# Nanobody variants against Butyrivibrio SUFU

The starting design is a 121-residue nanobody that settles into no dependable pose on its target, Suppressor of fused protein (SUFU) from Butyrivibrio. Every structure and binding outcome here is predicted by computation rather than measured.

Target sequence, possibly a single domain: MRNIIVNNGNIDLSFFENFDGVEDKLSFKLIGIKDNLEYLEDIPYRKFEDLAMVPICMVRNAEIGEGHITIKDSHLDLWGITCDRLWENLIENAAKISRIKMVSMSDFLGEEYINDSEVLQNIIIVSNKEQNYGAGAILYPGVLEKISDKYGKNLYVLPASVHEVLVLPERGDENEAEMLESIVRQVNAGVLSREEFLSDKIYYYEKSAGNLAVCE

Starting design: QVQLQESGGGLVQPGGSLRLSCAASGFTISRYAMSWVRQAPGEGREWVSSIMLASWFKWYADSVKGRFTIARDNVKNTLYLLMDSLKSDDTAVYYCAKRDLSGKRDEYDYWGQGTQVTVSS

In silico complex, binder last:
Amino acid sequence: MRNIIVNNGNIDLSFFENFDGVEDKLSFKLIGIKDNLEYLEDIPYRKFEDLAMVPICMVRNAEIGEGHITIKDSHLDLWGITCDRLWENLIENAAKISRIKMVSMSDFLGEEYINDSEVLQNIIIVSNKEQNYGAGAILYPGVLEKISDKYGKNLYVLPASVHEVLVLPERGDENEAEMLESIVRQVNAGVLSREEFLSDKIYYYEKSAGNLAVCE
Amino acid sequence: QVQLQESGGGLVQPGGSLRLSCAASGFTISRYAMSWVRQAPGEGREWVSSIMLASWFKWYADSVKGRFTIARDNVKNTLYLLMDSLKSDDTAVYYCAKRDLSGKRDEYDYWGQGTQVTVSS
Repeated sequence: MRNIIVNNGNIDLSFFENFDGVEDKLSFKLIGIKDNLEYLEDIPYRKFEDLAMVPICMVRNAEIGEGHITIKDSHLDLWGITCDRLWENLIENAAKISRIKMVSMSDFLGEEYINDSEVLQNIIIVSNKEQNYGAGAILYPGVLEKISDKYGKNLYVLPASVHEVLVLPERGDENEAEMLESIVRQVNAGVLSREEFLSDKIYYYEKSAGNLAVCE
Repeated sequence: QVQLQESGGGLVQPGGSLRLSCAASGFTISRYAMSWVRQAPGEGREWVSSIMLASWFKWYADSVKGRFTIARDNVKNTLYLLMDSLKSDDTAVYYCAKRDLSGKRDEYDYWGQGTQVTVSS
């Protein structure tokens, strides 16, 4: 996790001194709450189910490329703003500046490689161009609605990592949710690092309500 | 700044085994689809195997299915290809390659220098 670089001499961060310079660069990343309690202690995050929406400031620099600064409580003190003011337009701005990628598994792999599983045929991979903390895109306005409208179905959202999620149209098979949750837990037990781990839970988007929640 | 360095190739008898390694620097391999691609003398490049989404998905060319295993070690930032039951047709230079999410199956951003595998009696 990258922190703000101060007094390094090579990166001009003067825009960060005032909220006016930060506001149009605001975004967020998703991480799990349970495993990050200490990290989250000084962050003005918002909760979504078992996940934390961590506010970040997007940064582009010739030496580091694209990165971000995690916004801390001390930054709110520096800028003289409240947490509510920080979040007022943050999600909308995140969606505006995002470079979201939504790619079907069949388009990514080629259909000849998906012959083993009906589940794989309908998976949509959701991330961003840099494939860096792209899982947060599922909370941007309209993203899941667009996918759900395309298939005419409710959706399961599987947390592959902090970098991407898998979105599947609901099939309606008996025990579908339990099967998908088992798959998520099995994959998470592999070599996924703590920093990449997002959640063992799966989420359900209900088309009629336009609502995303943990699937229990 | 991205670098991929393959190693572990060599001469082996048919039926033998090898483990190829690909050390990556300048990027985190778990964030991307990583592949092994091979090229026999005088032939085009042939896709061998890929791994993506923190090992959620592994897949293999029909010619190596059941004999080769792709794996990675995120702590060492290293990709592996475990090759068993090697055949003379497996003789090639093996490359490790990175593909971003928007690329098509045959479009790779970066390639390593390759490691030679020779299977002969």

Numbering runs sequentially along each chain and follows no antibody scheme. Each variant is built on and compared with the current lead, the best design so far.

## 1. G103S and D106G

The predicted consequence of G103S and D106G for complex formation: a gain. The binder now adopts a defined pose, although in CDR3 its S103 only grazes target F108 and its G106 makes no lasting contact. These contacts explain little, and this variant cannot separate the two replacements. Both carry forward.

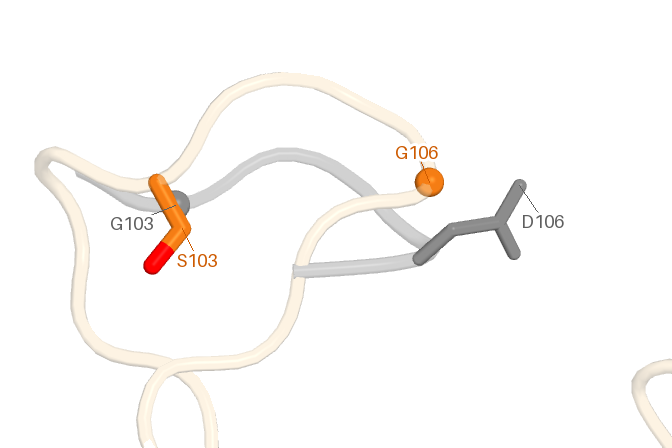
G103S and D106G, with old side chains gray and new ones orange; target residues, blue in close-ups, are too distant to appear here. Dashes in these pictures mark polar contacts in a single prediction; the discussion ignores those that don't recur across predictions.

## 2. R31T and D100P

With R31T and D100P in place, predicted binding is far weaker than for the current lead. In CDR1, R31 hydrogen-bonds to target Q131 and N132 and rests against H163, while D100 in CDR3 brushes target F108 and Q131. The variant has no reliable pose. Lost arginine contacts, a loop constrained by proline, or both could be responsible.

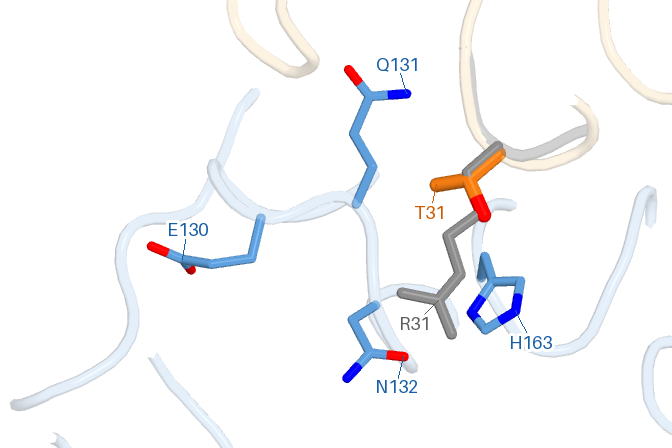
R31T, laid onto the earlier design's pose, with target E130, Q131, N132 and H163.

## 3. A54Y

A54Y is likely a wash. In CDR2, alanine touches target L192, whereas tyrosine also reaches V191 and E196 and hydrogen-bonds to S161. Elsewhere, binder R105 gains a salt bridge to target D107, and binder R31 stops packing against target N132. The ring seems to fit without net benefit, so A54 stays.

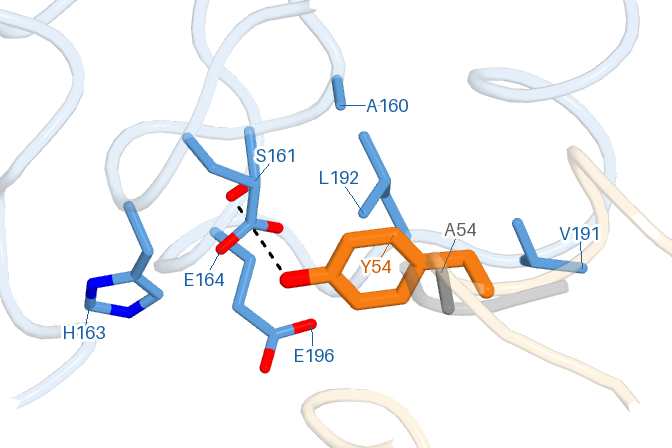
A54Y among target residues including S161, V191, L192 and E196.

## 4. S103G

Provided S103G is present, the binder's hold is expected to loosen. Restoring glycine removes only a glancing contact with target F108, yet the pose becomes uncertain. Serine therefore matters alongside G106, perhaps by limiting CDR3 flexibility, and it stays.

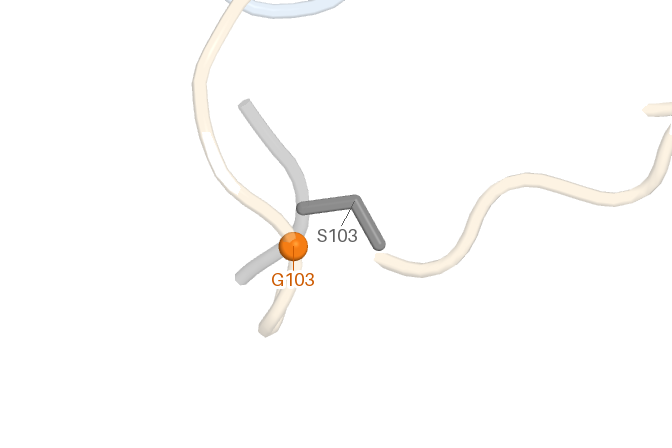
S103G, with no target residue near enough to draw.

## 5. R31K

Note on R31K: predicted binding goes down sharply. Lysine keeps the positive charge, but no dependable pose remains. Charge alone appears insufficient beside target Q131, N132 and H163, where arginine's flat tip offers more hydrogen-bond donors and a broader packing surface.

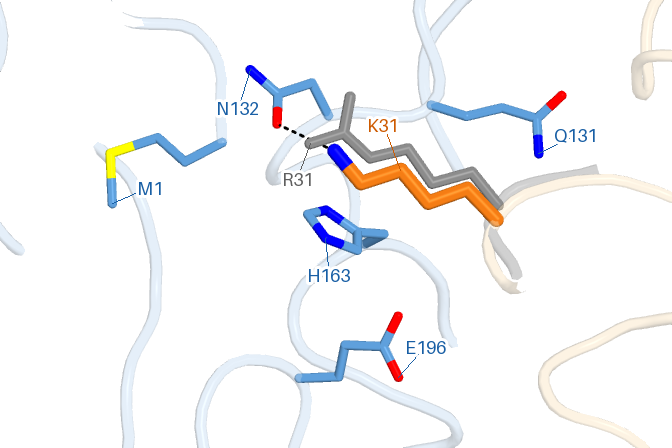
R31K with target M1, Q131, N132, H163 and E196.

## 6. M52G

For modelled complex formation, M52G means a loss. The CDR2 methionine lies against target F108, and with glycine the binder cannot be placed reliably. Removing the side chain probably costs hydrophobic contact and may loosen the loop.

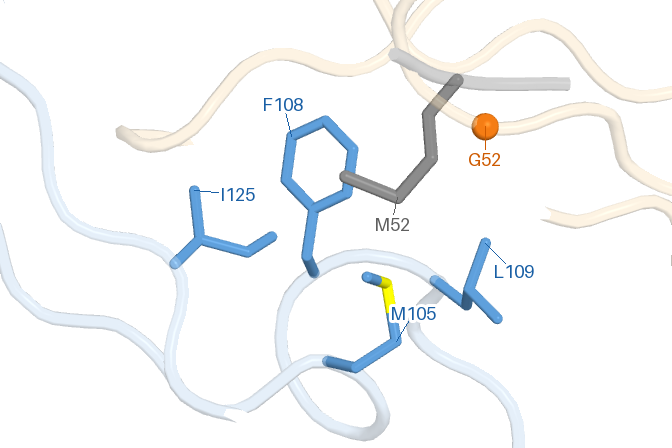
M52G with target M105, F108, L109 and I125.

## 7. R31H and W56M

With R31H and W56M in place, computed binding is weaker than for the current lead. In CDR2, W56 sits in a hydrophobic patch of target L158, A160, L166, I183, V184 and V187. The variant has no settled pose. Methionine may fill that patch less well, or histidine may miss the polar contacts of binder R31; the effects cannot be separated.

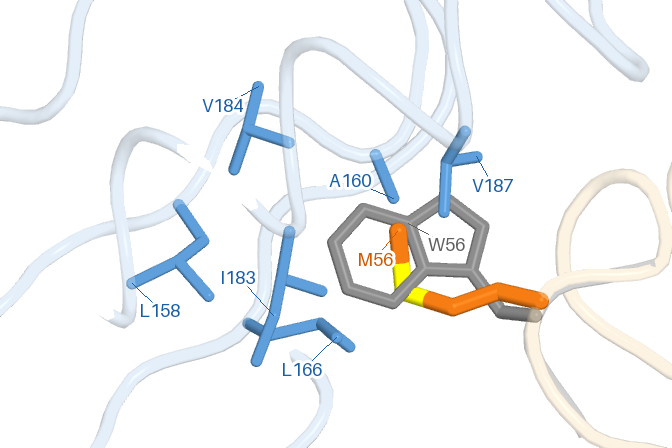
W56M with target L158, A160, L166, I183, V184 and V187.

## 8. L53A

L53A is likely an improvement. The CDR2 leucine presses against target E164 and L166, whereas alanine only skims E164. One possible reason is that a bulky nonpolar group suits the charged glutamate poorly. A53 joins the current lead.

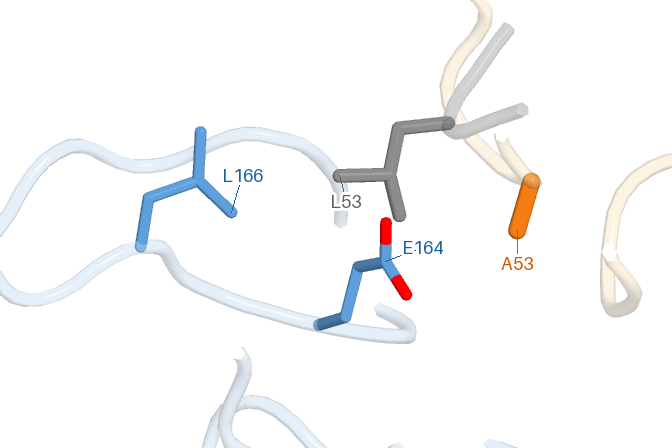
L53A with target E164 and L166.

## 9. R99T

Once R99T is present, the binder's hold is predicted to slacken. Binder R99, in CDR3, leans on target F108, and threonine leaves the pose unresolved. A short, branched side chain probably cannot reach the aromatic ring as arginine does.

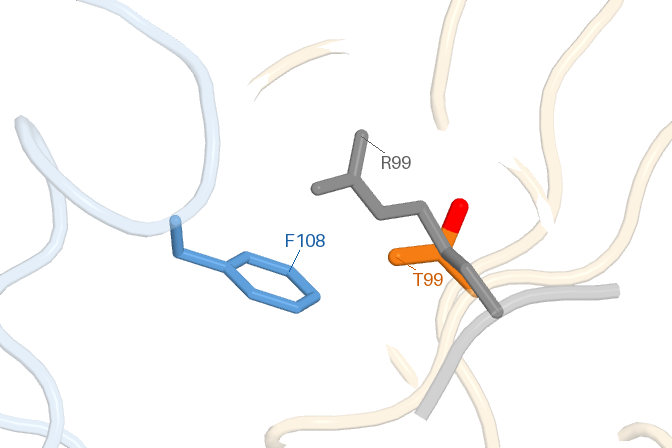
Binder R99T with target F108.

## 10. S102E

Note on S102E: predicted binding goes up substantially. The CDR3 serine hydrogen-bonds to target K101; glutamate lies along that lysine and forms a salt bridge with target R99. Binder D100 also gains a salt bridge to target K101, suggesting that matching this basic patch drives the gain.

Other contacts rearrange: binder L101 gains packing with target V103 and binder N74 with target E196, while the losses include binder M52 against target F108. E102 carries forward.

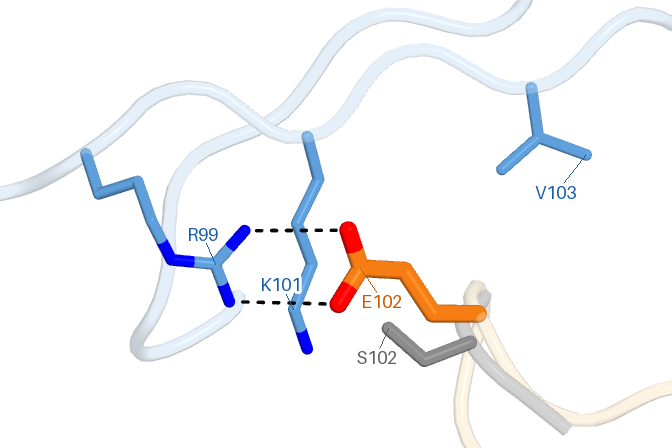
S102E with target R99, K101 and V103.

## 11. L101F

The computed consequence of L101F for complex formation: a large loss. This CDR3 leucine nestles among target K101, V103, F108 and I125, and its backbone hydrogen-bonds to target Q131. Phenylalanine yields no trustworthy pose, plausibly because its rigid ring is too large for the space.

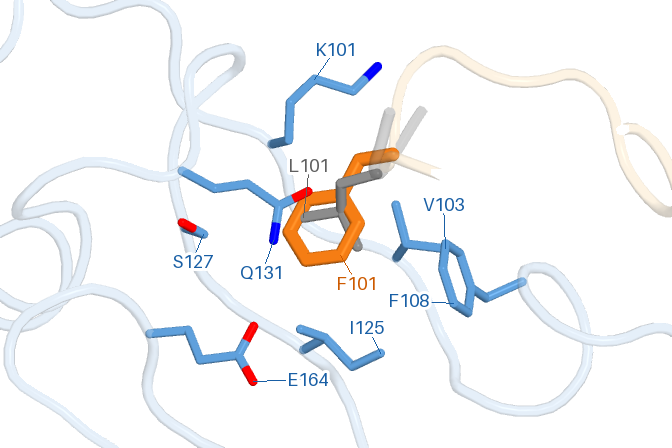
L101F among target residues including K101, V103, F108, I125 and Q131.

## 12. W56A

With W56A in place, modelled binding is far weaker than for the current lead. Of the hydrophobic patch that tryptophan covers, alanine reaches only target V187. The pose shifts, and binder M52 and A54 change partners. This single replacement points to the large ring as an anchor.

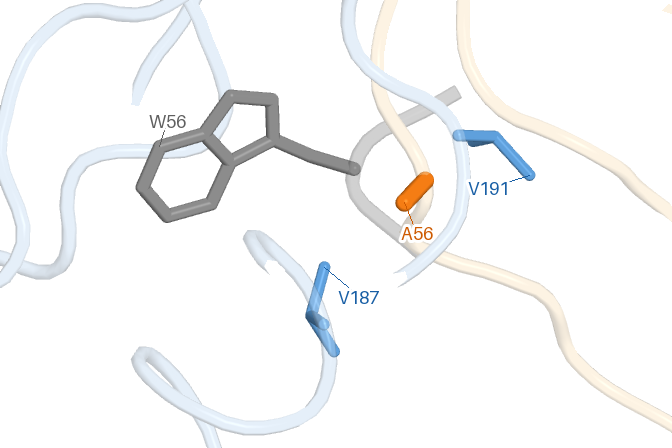
W56A, with the old binder laid onto the new pose, beside target V187 and V191.

## 13. R99G

R99G is likely a major setback. In the current lead, binder R99 both rests on target F108 and hydrogen-bonds to its backbone. With glycine, no clear pose emerges. As with threonine, the loss of arginine's reach is a plausible cause.

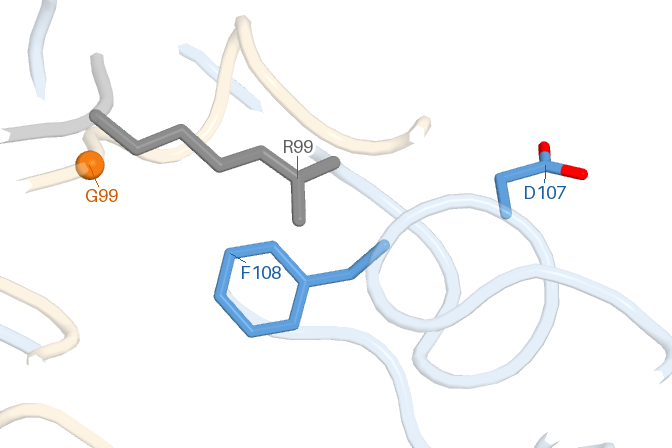
Binder R99G with target D107 and F108.

## 14. A54G

Provided A54G is present, the binder's hold is expected to loosen. Alanine now sits against target A160 and E164, with a backbone hydrogen bond to the latter. Glycine merely brushes target A160 and L192, and binder N74 loses contact with target E196. Since tyrosine is tolerated in an earlier lead, this position seems to benefit from having a side chain, for packing or backbone restraint.

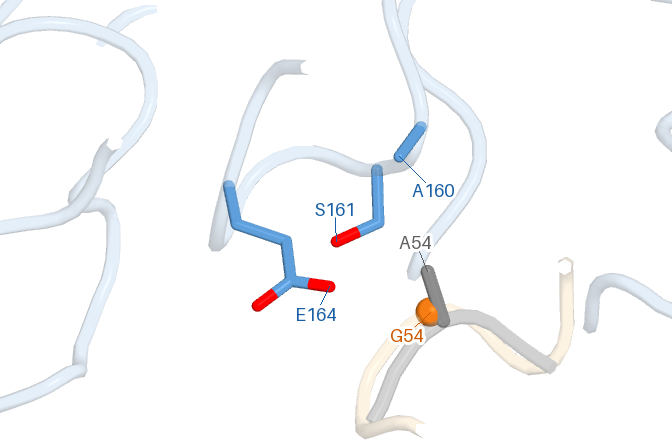
A54G with target A160, S161 and E164.

## 15. S55G

Note on S55G: predicted binding goes up. Serine rests on target V191 and glycine scarcely reaches it, so the contacts do not explain the gain. Glycine may ease the CDR2 turn next to binder W56. The replacement is kept.

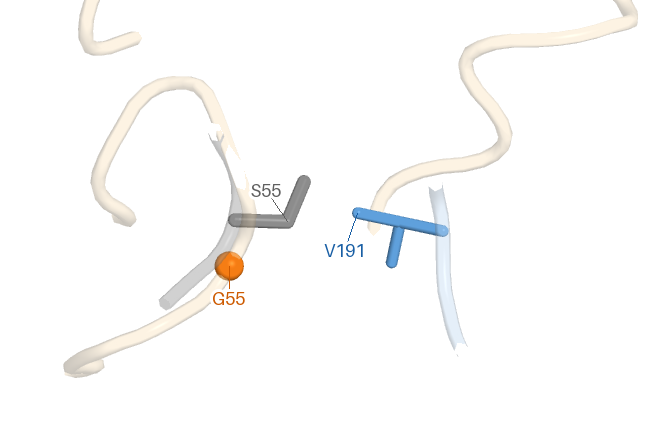
S55G with target V191.

## The resulting design

The best design overall carries L53A, S55G, S102E, G103S and D106G. It has a well-defined modelled interface and is predicted to bind far better than the start.

Final sequence: QVQLQESGGGLVQPGGSLRLSCAASGFTISRYAMSWVRQAPGEGREWVSSIMAAGWFKWYADSVKGRFTIARDNVKNTLYLLMDSLKSDDTAVYYCAKRDLESKRGEYDYWGQGTQVTVSS

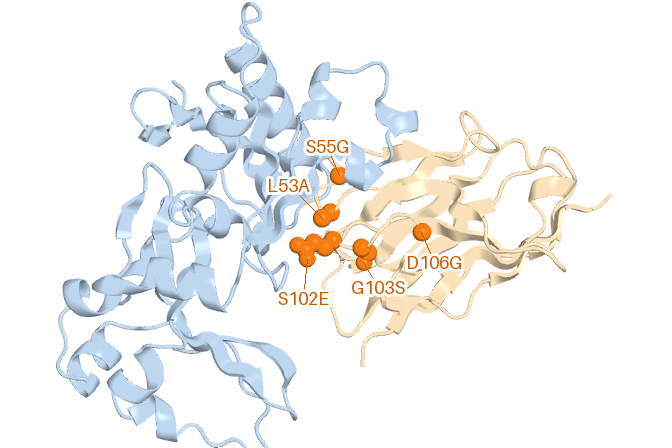
The whole final complex, with the target pale blue, the binder pale orange and side chains that differ from the start as orange spheres.

## What this target wants from a binder

In CDR2, the predictions favor tryptophan at 56 for the hydrophobic patch around target L166 and V187, and methionine at 52, which ends up against target M105 and I125. Small residues serve between them: alanine at 53 and 54, and glycine at 55. Binder F57 and W59 extend the modelled hydrophobic contact, though neither is varied here.

In CDR3, they favor arginine at 99 against target F108, leucine at 101 beside target V103 and I125, and acidic residues at 100 and 102 facing target K101 and R99. The evidence is firmer for 102, since 100 is never changed alone. Serine is preferred to glycine at 103, while the contribution of G106 remains unresolved. In CDR1, they favor arginine at 31 for the polar target loop from E130 to N132.

The predictions argue against shrinking binder M52, W56 or R99, enlarging L101 to phenylalanine, treating lysine as equivalent to R31, or stripping A54 to glycine. Extra contact is not always useful either: bulk brings no predicted benefit at binder position 54 and carries a cost at 53.